Fitting an antibody Fv to a bacterial DUF5619 protein

The target, a bacterial DUF5619 domain-containing protein (possibly just one domain of it): MVMASNELLGFTGNHVRLTIDNPDLDLELATNMAKEKAEELSDDPMLLAWSNGKTGEYYPTADCGSSNKPPWLVFAESRGADIAININDGEYIFLYLAF

The starting antibody Fv, with heavy-chain and light-chain variable domains: VH: EVKLEESGGGLVQPGGSMKLSCAASGFTVGLYTTDWVRQSPEKGLEWVAEILYKSKGGAIHYAESVKGRFTVSRDDSKSSVYLQMNSLRAEDTGIYYCSGVIYAYWGQGTLVTVSA VL: QVVLTQSPGIMSASPGEKVTITCSASSSLSYFYWFQQKPGTSPKLWIYSISILASGVPARFRGSGSGTSYSLTISRMEAEDAATYYCQQLNWDSSTFGGGTKLEIK

The two are predicted to dock like this:
């Protein structure tokens, strides 16, 4: 399925965009960078969901049924996610709950 | 300081009803998921129900074992979540916990005993 | 309905030993937690999102897994790690716990 370029339309929380020019960028490095950024915005951020646009992998993988949004976004939003760390225009997306 | 406190447990006969309360302080209860989890020596921990974040619909989900008998509600003005339990059975006996902010915080539990 | 089977049910470990507790699922999971509970206390969130340690959890703990197979590992057993550990899966609208693993110190 072709991914929409702006999958976070309607996200009401803090949407942080990062541009990382690193040819070795992978999920592990992206995760660590997202965590550092989320910790600047919240004392104890809880990672609820993520998407890897390079591989098509995402977490959580639960099928929410009839939603027209990605399941990882629906999961995180329904549980109150309010920080989105968006790396390289959707290449990696991490959704946190600030607390 | 974040705190959750359950109350309302006690002894009840099979077929009876009981309402548990979960009083929250230190956070806005409607902004986060709240779960009811019970525990017995025979079954260990058992998920009972959840009520989700208010602004995204506030959906409520139940375990199959309690569906149709238990009802969750939330009252933001009292900073509380409730579990109404009807048609109680012996297997509903246990310590009932409320847990908030996606299991990050737990109350001390309240004991419910369903016995003839 | 997803069934979680924890293994072993009870185990003992000496201080310094590596401990591994497993949790098997009847179908592929979406969201996964571990809890620690000591007698007379409420459960504590220990590991969430498969591998992220909850606040205050010692670095000797590790969570891993995918699909239907998950584990909690303690690299070097400490006396305070003696407790019962529960796994939990969360689906979209339902959740189940494993039966627990009681970890004792020798």
């Amino acid at each position: 399925m072709v991914m929409a370029s702006n999958e976070l339309l309607g996200f009401t929380g803090n949407h942080v965009r990062l541009t990382i020019d690193n040819p070795d960028l992978d999920l592990e490095l992206a995760t660590n960078m997202a965590k550092e950024k989320a910790e600047e915005l919240s004392d104890d951020p809880m990672l609820l969901a993520w998407s890897n646009g390079k591989t098509g992998e995402y977490y959580p993988t639960a099928d929410c049924g009839s939603s027209n949004k990605p399941p990882w976004l629906v999961f995180a939003e329904s549980r109150g996610a309010d920080i989105a760390i968006n790396i390289n225009d959707g290449e990696y997306i991490f959704l946190y709950l600030a607390f | 300081e974040v705190k959750l406190e359950e109350s309302g447990g006690g002894l009840v006969q099979p077929g009876g009803s009981m309402k548990l309360s979960c009083a929250a302080s230190g956070f806005t209860v409607g902004l986060y998921t709240t779960d009811w989890v019970r525990q017995s020596p025979e079954k260990g921990l058992e998920w009972v129900a959840e009520i989700l974040y208010k602004s995204k619909g506030g959906a409520i989900h139940y375990a199959e074992s309690v569906k149709g008998r238990f009802t969750v509600s939330r009252d933001d003005s009292k900073s509380s979540v409730y579990l109404q339990m009807n048609s109680l059975r012996a297997e509903d006996t246990g310590i009932y916990y409320c847990s908030g902010v996606i299991y990050a915080y737990w109350g001390q539990g309240t004991l419910v005993t369903v016995s003839a | 309905q997803v069934v979680l089977t924890q293994s072993p049910g009870i185990m003992s470990a000496s201080p310094g030993e590596k401990v591994t507790i497993t949790c098997s699922a009847s179908s592929s999971l979406s969201y996964f937690y571990w809890f620690q509970q000591k007698p007379g206390t409420s459960p504590k969130l220990w590991i969430y999102s498969i591998s992220i340690l909850a606040s205050g959890v010692p670095a000797r703990f590790r969570g891993s897994g995918s699909g239907t197979s998950y584990s909690l590992t303690i690299s070097r057993m400490e006396a305070e790690d003696a407790a019962t550990y529960y796994c939990q899966q969360l689906n979209w609208d339902s959740s189940t716990f494993g039966g627990g693993t009681k970890l004792e110190i020798k």

The site spans a helical stretch of the target (V74, F75, E77, S78, R79), strand residues (M46, L47, L48, Y59, L97), a loop from P60 to D63, and the terminal F99. Numbering runs sequentially along each chain, without a standard antibody scheme. All structures and outcomes here are computed, and none has been checked by experiment. Each design is built from, and compared with, the best design so far.

Q: What happens with heavy-chain L52W and light-chain I52Y?

A: The modelled interface deteriorates sharply. Heavy-chain L52 lies against the target's R79, whereas tryptophan meets S78 instead, and neighbouring heavy-chain Y53 trades its backbone hydrogen bond with S78 for a bond to the E77 backbone. The light-chain tyrosine keeps target L47 and adds T31. Extra bulk may shift the fit along the helix, but either mutation could be responsible.

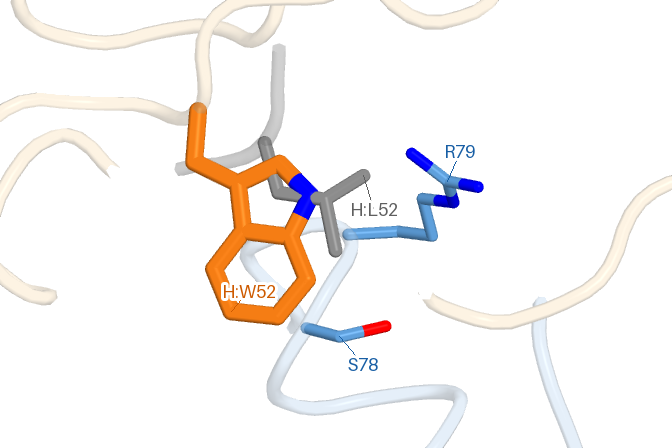
Heavy-chain L52W beside target S78 and R79, with the old side chain in gray, the new one in orange and target residues in blue. Throughout, dashed lines are the polar contacts of just the one model drawn; the discussion ignores those that don't recur across predictions.

Q: How do light-chain Y31S and Y48R fare together?

A: The pair is predicted to be severely damaging. Light-chain Y31 rests against target Y59, P60 and F75, and Y48 against M46. After the mutations, the complex cannot be modelled reliably enough to describe new contacts. Losing both rings plausibly strips away important hydrophobic contact.

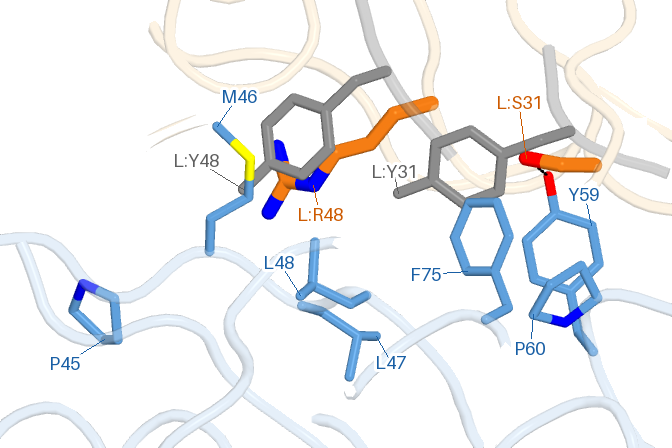
Light-chain Y31S and Y48R, with target P45 to L48, Y59, P60 and F75.

Q: What about heavy-chain Y32F?

A: Predicted binding is weaker. Phenylalanine touches target L97 and F99 just as tyrosine does, so the contacts do not explain the loss. The hydroxyl, the only chemical difference, seems to matter.

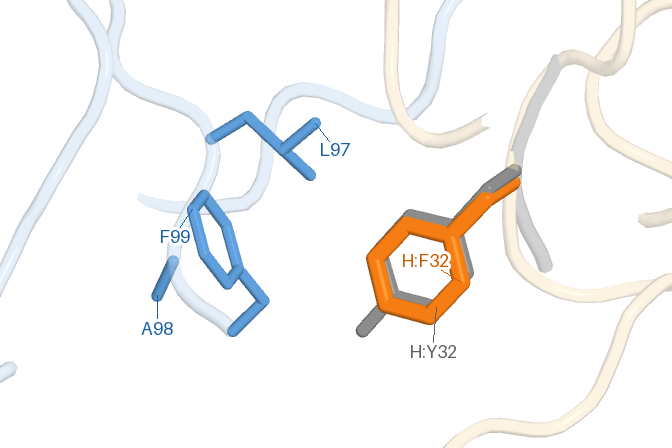
Heavy-chain Y32F next to target L97, A98 and F99.

Q: What does light-chain Y48G do?

A: It makes predicted binding much weaker. This framework tyrosine sits against target M46, and glycine has no side chain to take its place. Across the interface, heavy-chain Y53 loses its backbone bond with S78 and heavy-chain K56 loses contact with E77. The ring may therefore help seat the whole Fv.

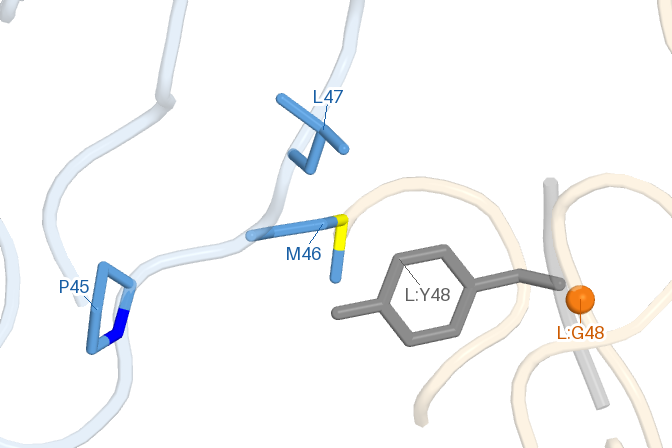
Light-chain Y48G near target P45, M46 and L47.

Q: How does heavy-chain K56M do alongside light-chain S30Y?

A: The modelled interface deteriorates. Methionine keeps the lysine's contacts with target E77 and S78, but offers no positive charge near the glutamate. Light-chain S30 touches target T61 and A62 and makes a backbone hydrogen bond to Y59. Tyrosine gives up that bond and lies against P60, A62 and F75. Either the lost charge or the lost bond could be the cost.

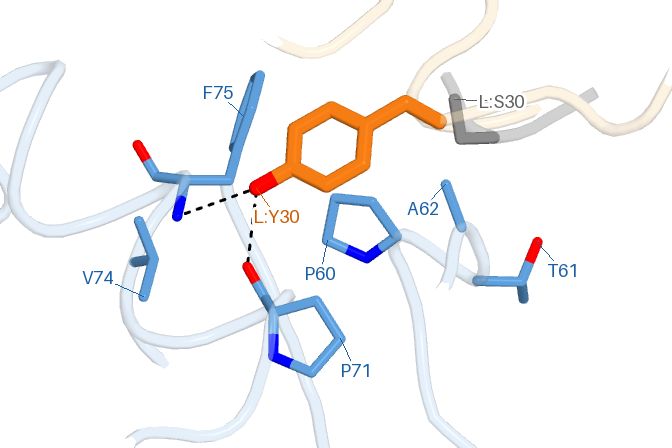
Light-chain S30Y among target P60, T61, A62, P71, V74 and F75.

Q: And heavy-chain L31F with heavy-chain K56I?

A: This combination is predicted to be damaging. L31 only grazes target G80, and phenylalanine finds no lasting contact. Isoleucine at 56 merely brushes E77, where lysine meets both E77 and S78. Both K56 replacements hint that a long, positive side chain suits this spot, though neither is tested alone.

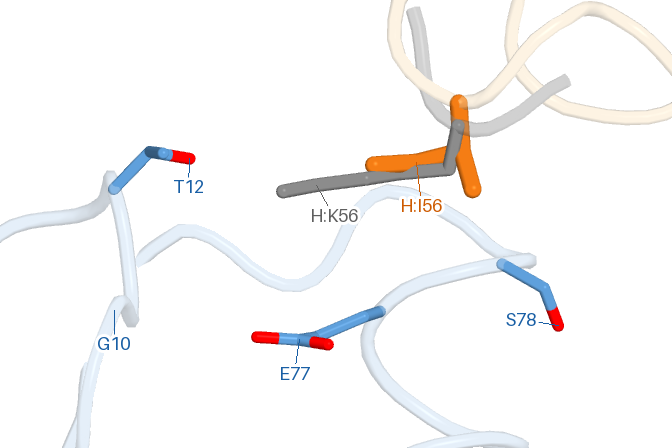
Heavy-chain K56I with target G10, T12, E77 and S78.

Q: What comes of heavy-chain Y53R plus light-chain W92S?

A: Predicted binding weakens. Arginine keeps the backbone bond with target S78 and adds a bond to the G80 backbone, though it loses contact with R79. Heavy-chain K56 also gains a salt bridge with E77. Light-chain W92 covers target C64, V74 and F75 and makes a backbone bond to R79, while serine only skims D63 and R79. Those losses may outweigh the polar gains.

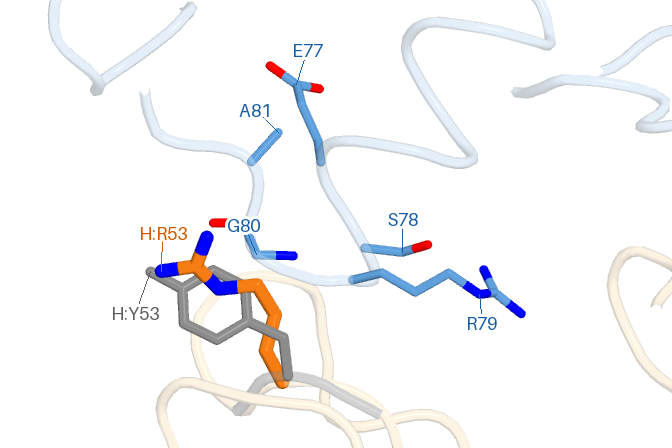
Heavy-chain Y53R beside target E77 to A81.

Q: What is the effect of light-chain L90E?

A: The modelled interface improves, and this becomes the best design so far. Glutamate preserves the leucine's contact with target F75 and adds a salt bridge to R79, which already pairs with heavy-chain E50. Heavy-chain L52 also picks up S78, and light-chain Y31 picks up L48. The likely benefit is a second negative partner for the arginine, with the aromatic contact intact.

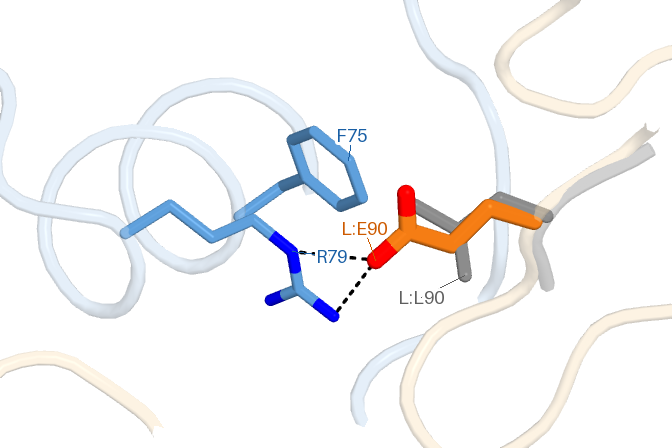
Light-chain L90E with target F75 and R79.

Q: With E90 in place, what do light-chain L29E and W92L do?

A: They are predicted to be advantageous, and both are carried forward. L29 grazes target T61, and glutamate extends that faint contact to A62 and D63. Leucine at 92 lets go of S78 but keeps the tryptophan's contacts with C64 and V74 and its backbone bond to R79. Neighbouring light-chain N91 gains its own backbone bond to R79. A smaller hydrophobic residue may let the loop settle around the arginine, although the credit belongs to the pair.

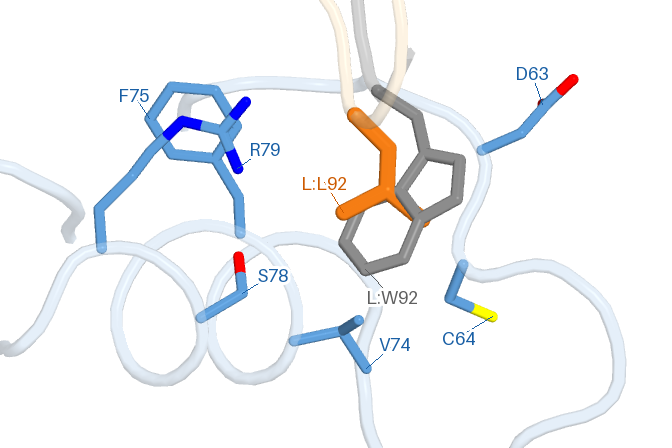
Light-chain W92L among target D63, C64, V74, F75, S78 and R79.

Q: How about heavy-chain Y53H and Y103F?

A: Predicted binding is essentially unchanged, so neither is kept. Histidine retains contact with target G80 but loses R79 and the backbone bond with S78. Neither residue at 103 touches the target consistently. The S78 bond appears dispensable in this design.

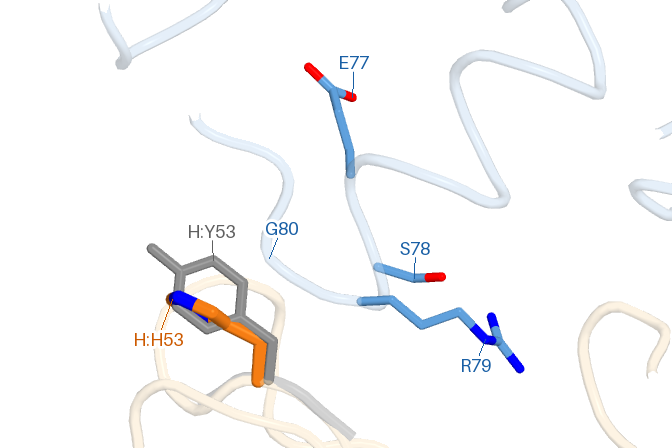
Heavy-chain Y53H next to target E77 to G80.

Q: What follows from heavy-chain I102N and A104M?

A: The pair is predicted to be tolerated, with no gain, and is not adopted. I102 touches target M46, L48, R79 and L97, and the polar asparagine holds on to only M46 and R79. Methionine reaches D44 and M46, which alanine does not. Elsewhere, light-chain Y48 gains L47, while heavy-chain Y53 loses its S78 bond. The gains and losses may cancel.

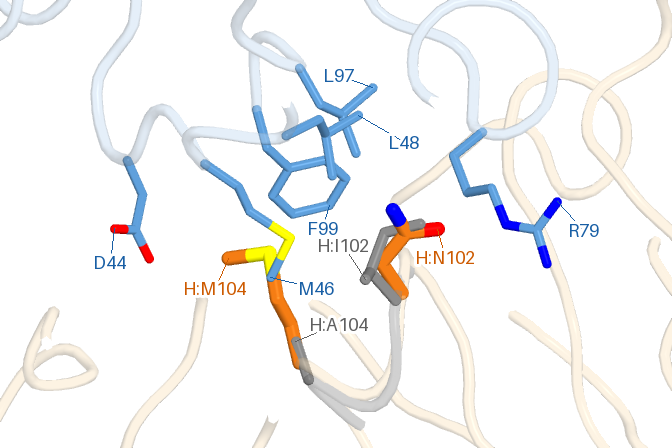
Heavy-chain I102N and A104M with target D44, M46, L48, R79, L97 and F99.

Q: Where do light-chain I52F and L92N lead?

A: To weaker predicted binding. Phenylalanine keeps target L47 and adds T31, as tyrosine does at this position. Asparagine preserves the backbone bond to R79 but loses the leucine's contacts with C64 and V74. Together with the serine result, this suggests that position 92 needs a hydrophobic side chain, though the ring at 52 could share the blame.

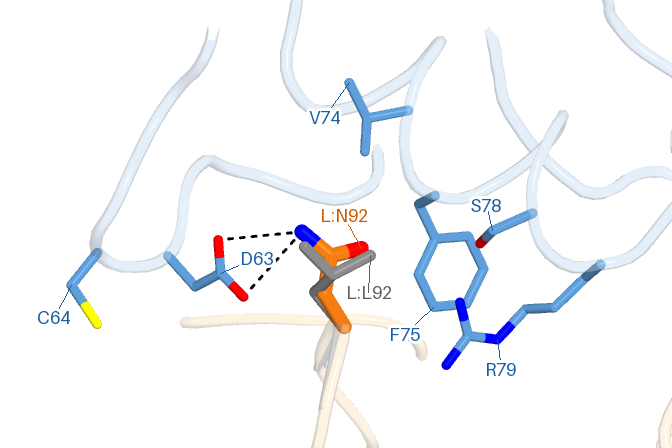
Light-chain L92N near target D63, C64, V74, F75, S78 and R79.

Q: What does light-chain I50M do?

A: The modelled interface holds about level, and I50 stays. Both side chains lean on target Y59, which seems to accept either hydrophobic shape.

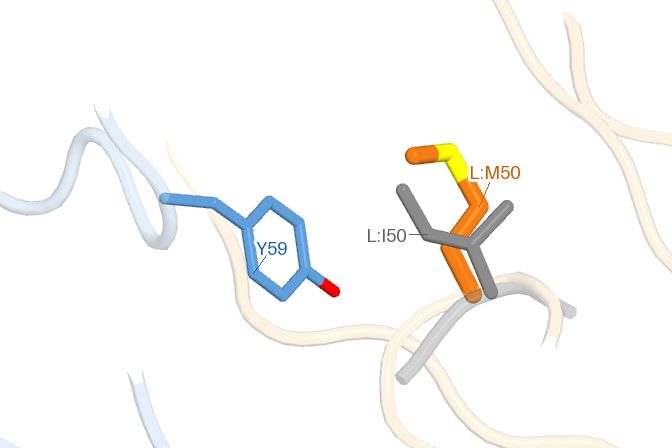
Light-chain I50M beside target Y59.

Q: What happens with heavy-chain E50Y?

A: It is predicted to be tolerated but brings no advantage, so E50 remains. The salt bridge to target R79 becomes a hydrogen bond plus contact with the tyrosine. Heavy-chain Y53 loses R79, heavy-chain K56 loses E77, and light-chain L92 loses C64. With light-chain E90 available to balance its charge, the arginine may be content with a neutral partner here.

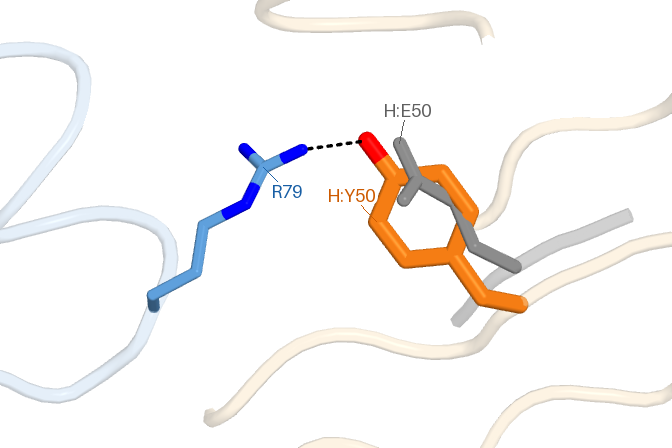
Heavy-chain E50Y with target R79.

Q: How do light-chain Y31E and S49V turn out?

A: The modelled interface deteriorates. Y31 hydrogen-bonds to the backbone of target L47 and lies against L48, Y59, P60 and F75, of which glutamate retains only Y59 and F75. Valine at 49 firms up the serine's faint contacts with L47 and Y59. The likelier culprit is replacing a ring with a charge in largely hydrophobic surroundings, though the mutations are not separated.

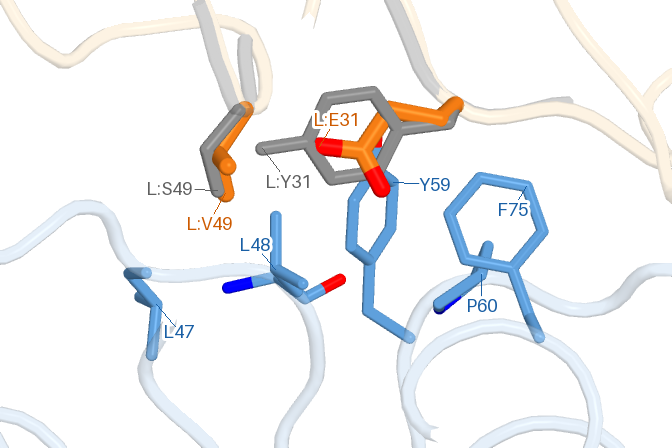
Light-chain Y31E and S49V with target L47, L48, Y59, P60 and F75.

Q: What do heavy-chain Y53V and light-chain S30G do?

A: Predicted binding is stronger, and both are kept. Valine preserves the backbone bond with target S78 and the contacts with R79 and G80, while also nestling against S78. Light-chain S30 by now only brushes Y59, P60 and T61, whereas glycine forms a backbone-to-backbone hydrogen bond with T61. Light-chain E29 and L92 settle against A62, and heavy-chain K56 gains a hydrogen bond to T12. Smaller residues may let both loops approach more closely, but their separate contributions are unknown.

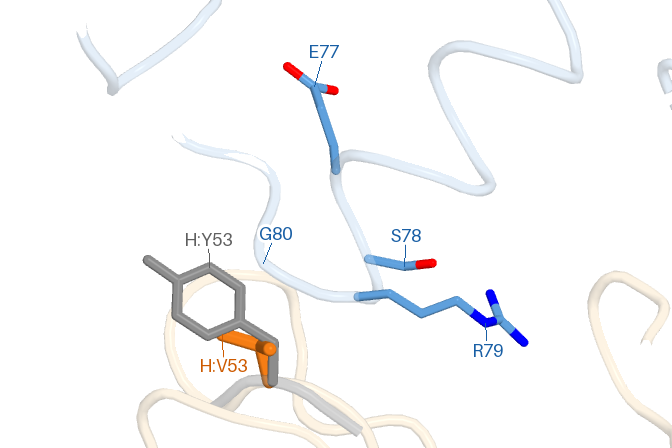
Heavy-chain Y53V beside target E77 to G80.

This last design is the best overall. It carries heavy-chain Y53V and light-chain L29E, S30G, W92L and L90E. Its interface is modelled with confidence and is predicted to be much better than the starting one.

Final sequence: VH: EVKLEESGGGLVQPGGSMKLSCAASGFTVGLYTTDWVRQSPEKGLEWVAEILVKSKGGAIHYAESVKGRFTVSRDDSKSSVYLQMNSLRAEDTGIYYCSGVIYAYWGQGTLVTVSA VL: QVVLTQSPGIMSASPGEKVTITCSASSSEGYFYWFQQKPGTSPKLWIYSISILASGVPARFRGSGSGTSYSLTISRMEAEDAATYYCQQENLDSSTFGGGTKLEIK

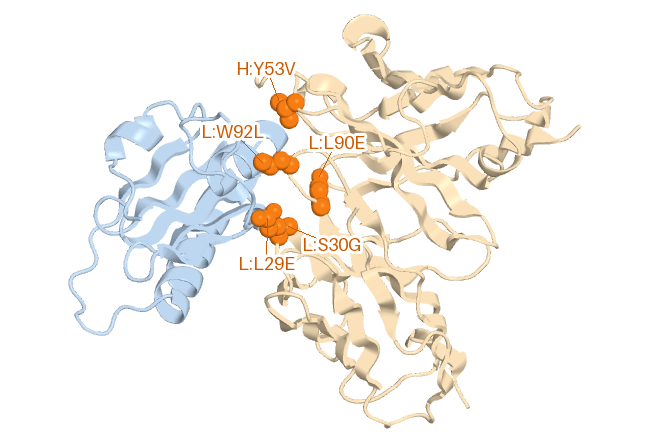
The whole final complex, with the target in pale blue, the binder in pale orange and side chains that differ from the start as orange spheres.

So what does this target want? The predictions favor surrounding its R79 with hydrogen-bond acceptors: glutamate at light-chain 90, the backbones of light-chain 91 and 92, and glutamate or tyrosine at heavy-chain 50. They also favor tyrosines at light-chain 48 against M46, at light-chain 31 against L48, Y59, P60 and F75, and at heavy-chain 32 against L97 and F99.

On evidence from paired mutations, the preferred pattern includes leucine at light-chain 92 by V74, lysine at heavy-chain 56 by E77, and small residues at heavy-chain 53 and light-chain 30, where backbone meets backbone. Light-chain 50 accepts isoleucine or methionine.

The predictions argue against removing the light-chain 48 ring or the heavy-chain 32 hydroxyl. More tentatively, they discourage small polar residues at light-chain 92, losing the ring at light-chain 31 or the charge at heavy-chain 56, and bulky aromatics at light-chain 30 or at position 52 of either chain.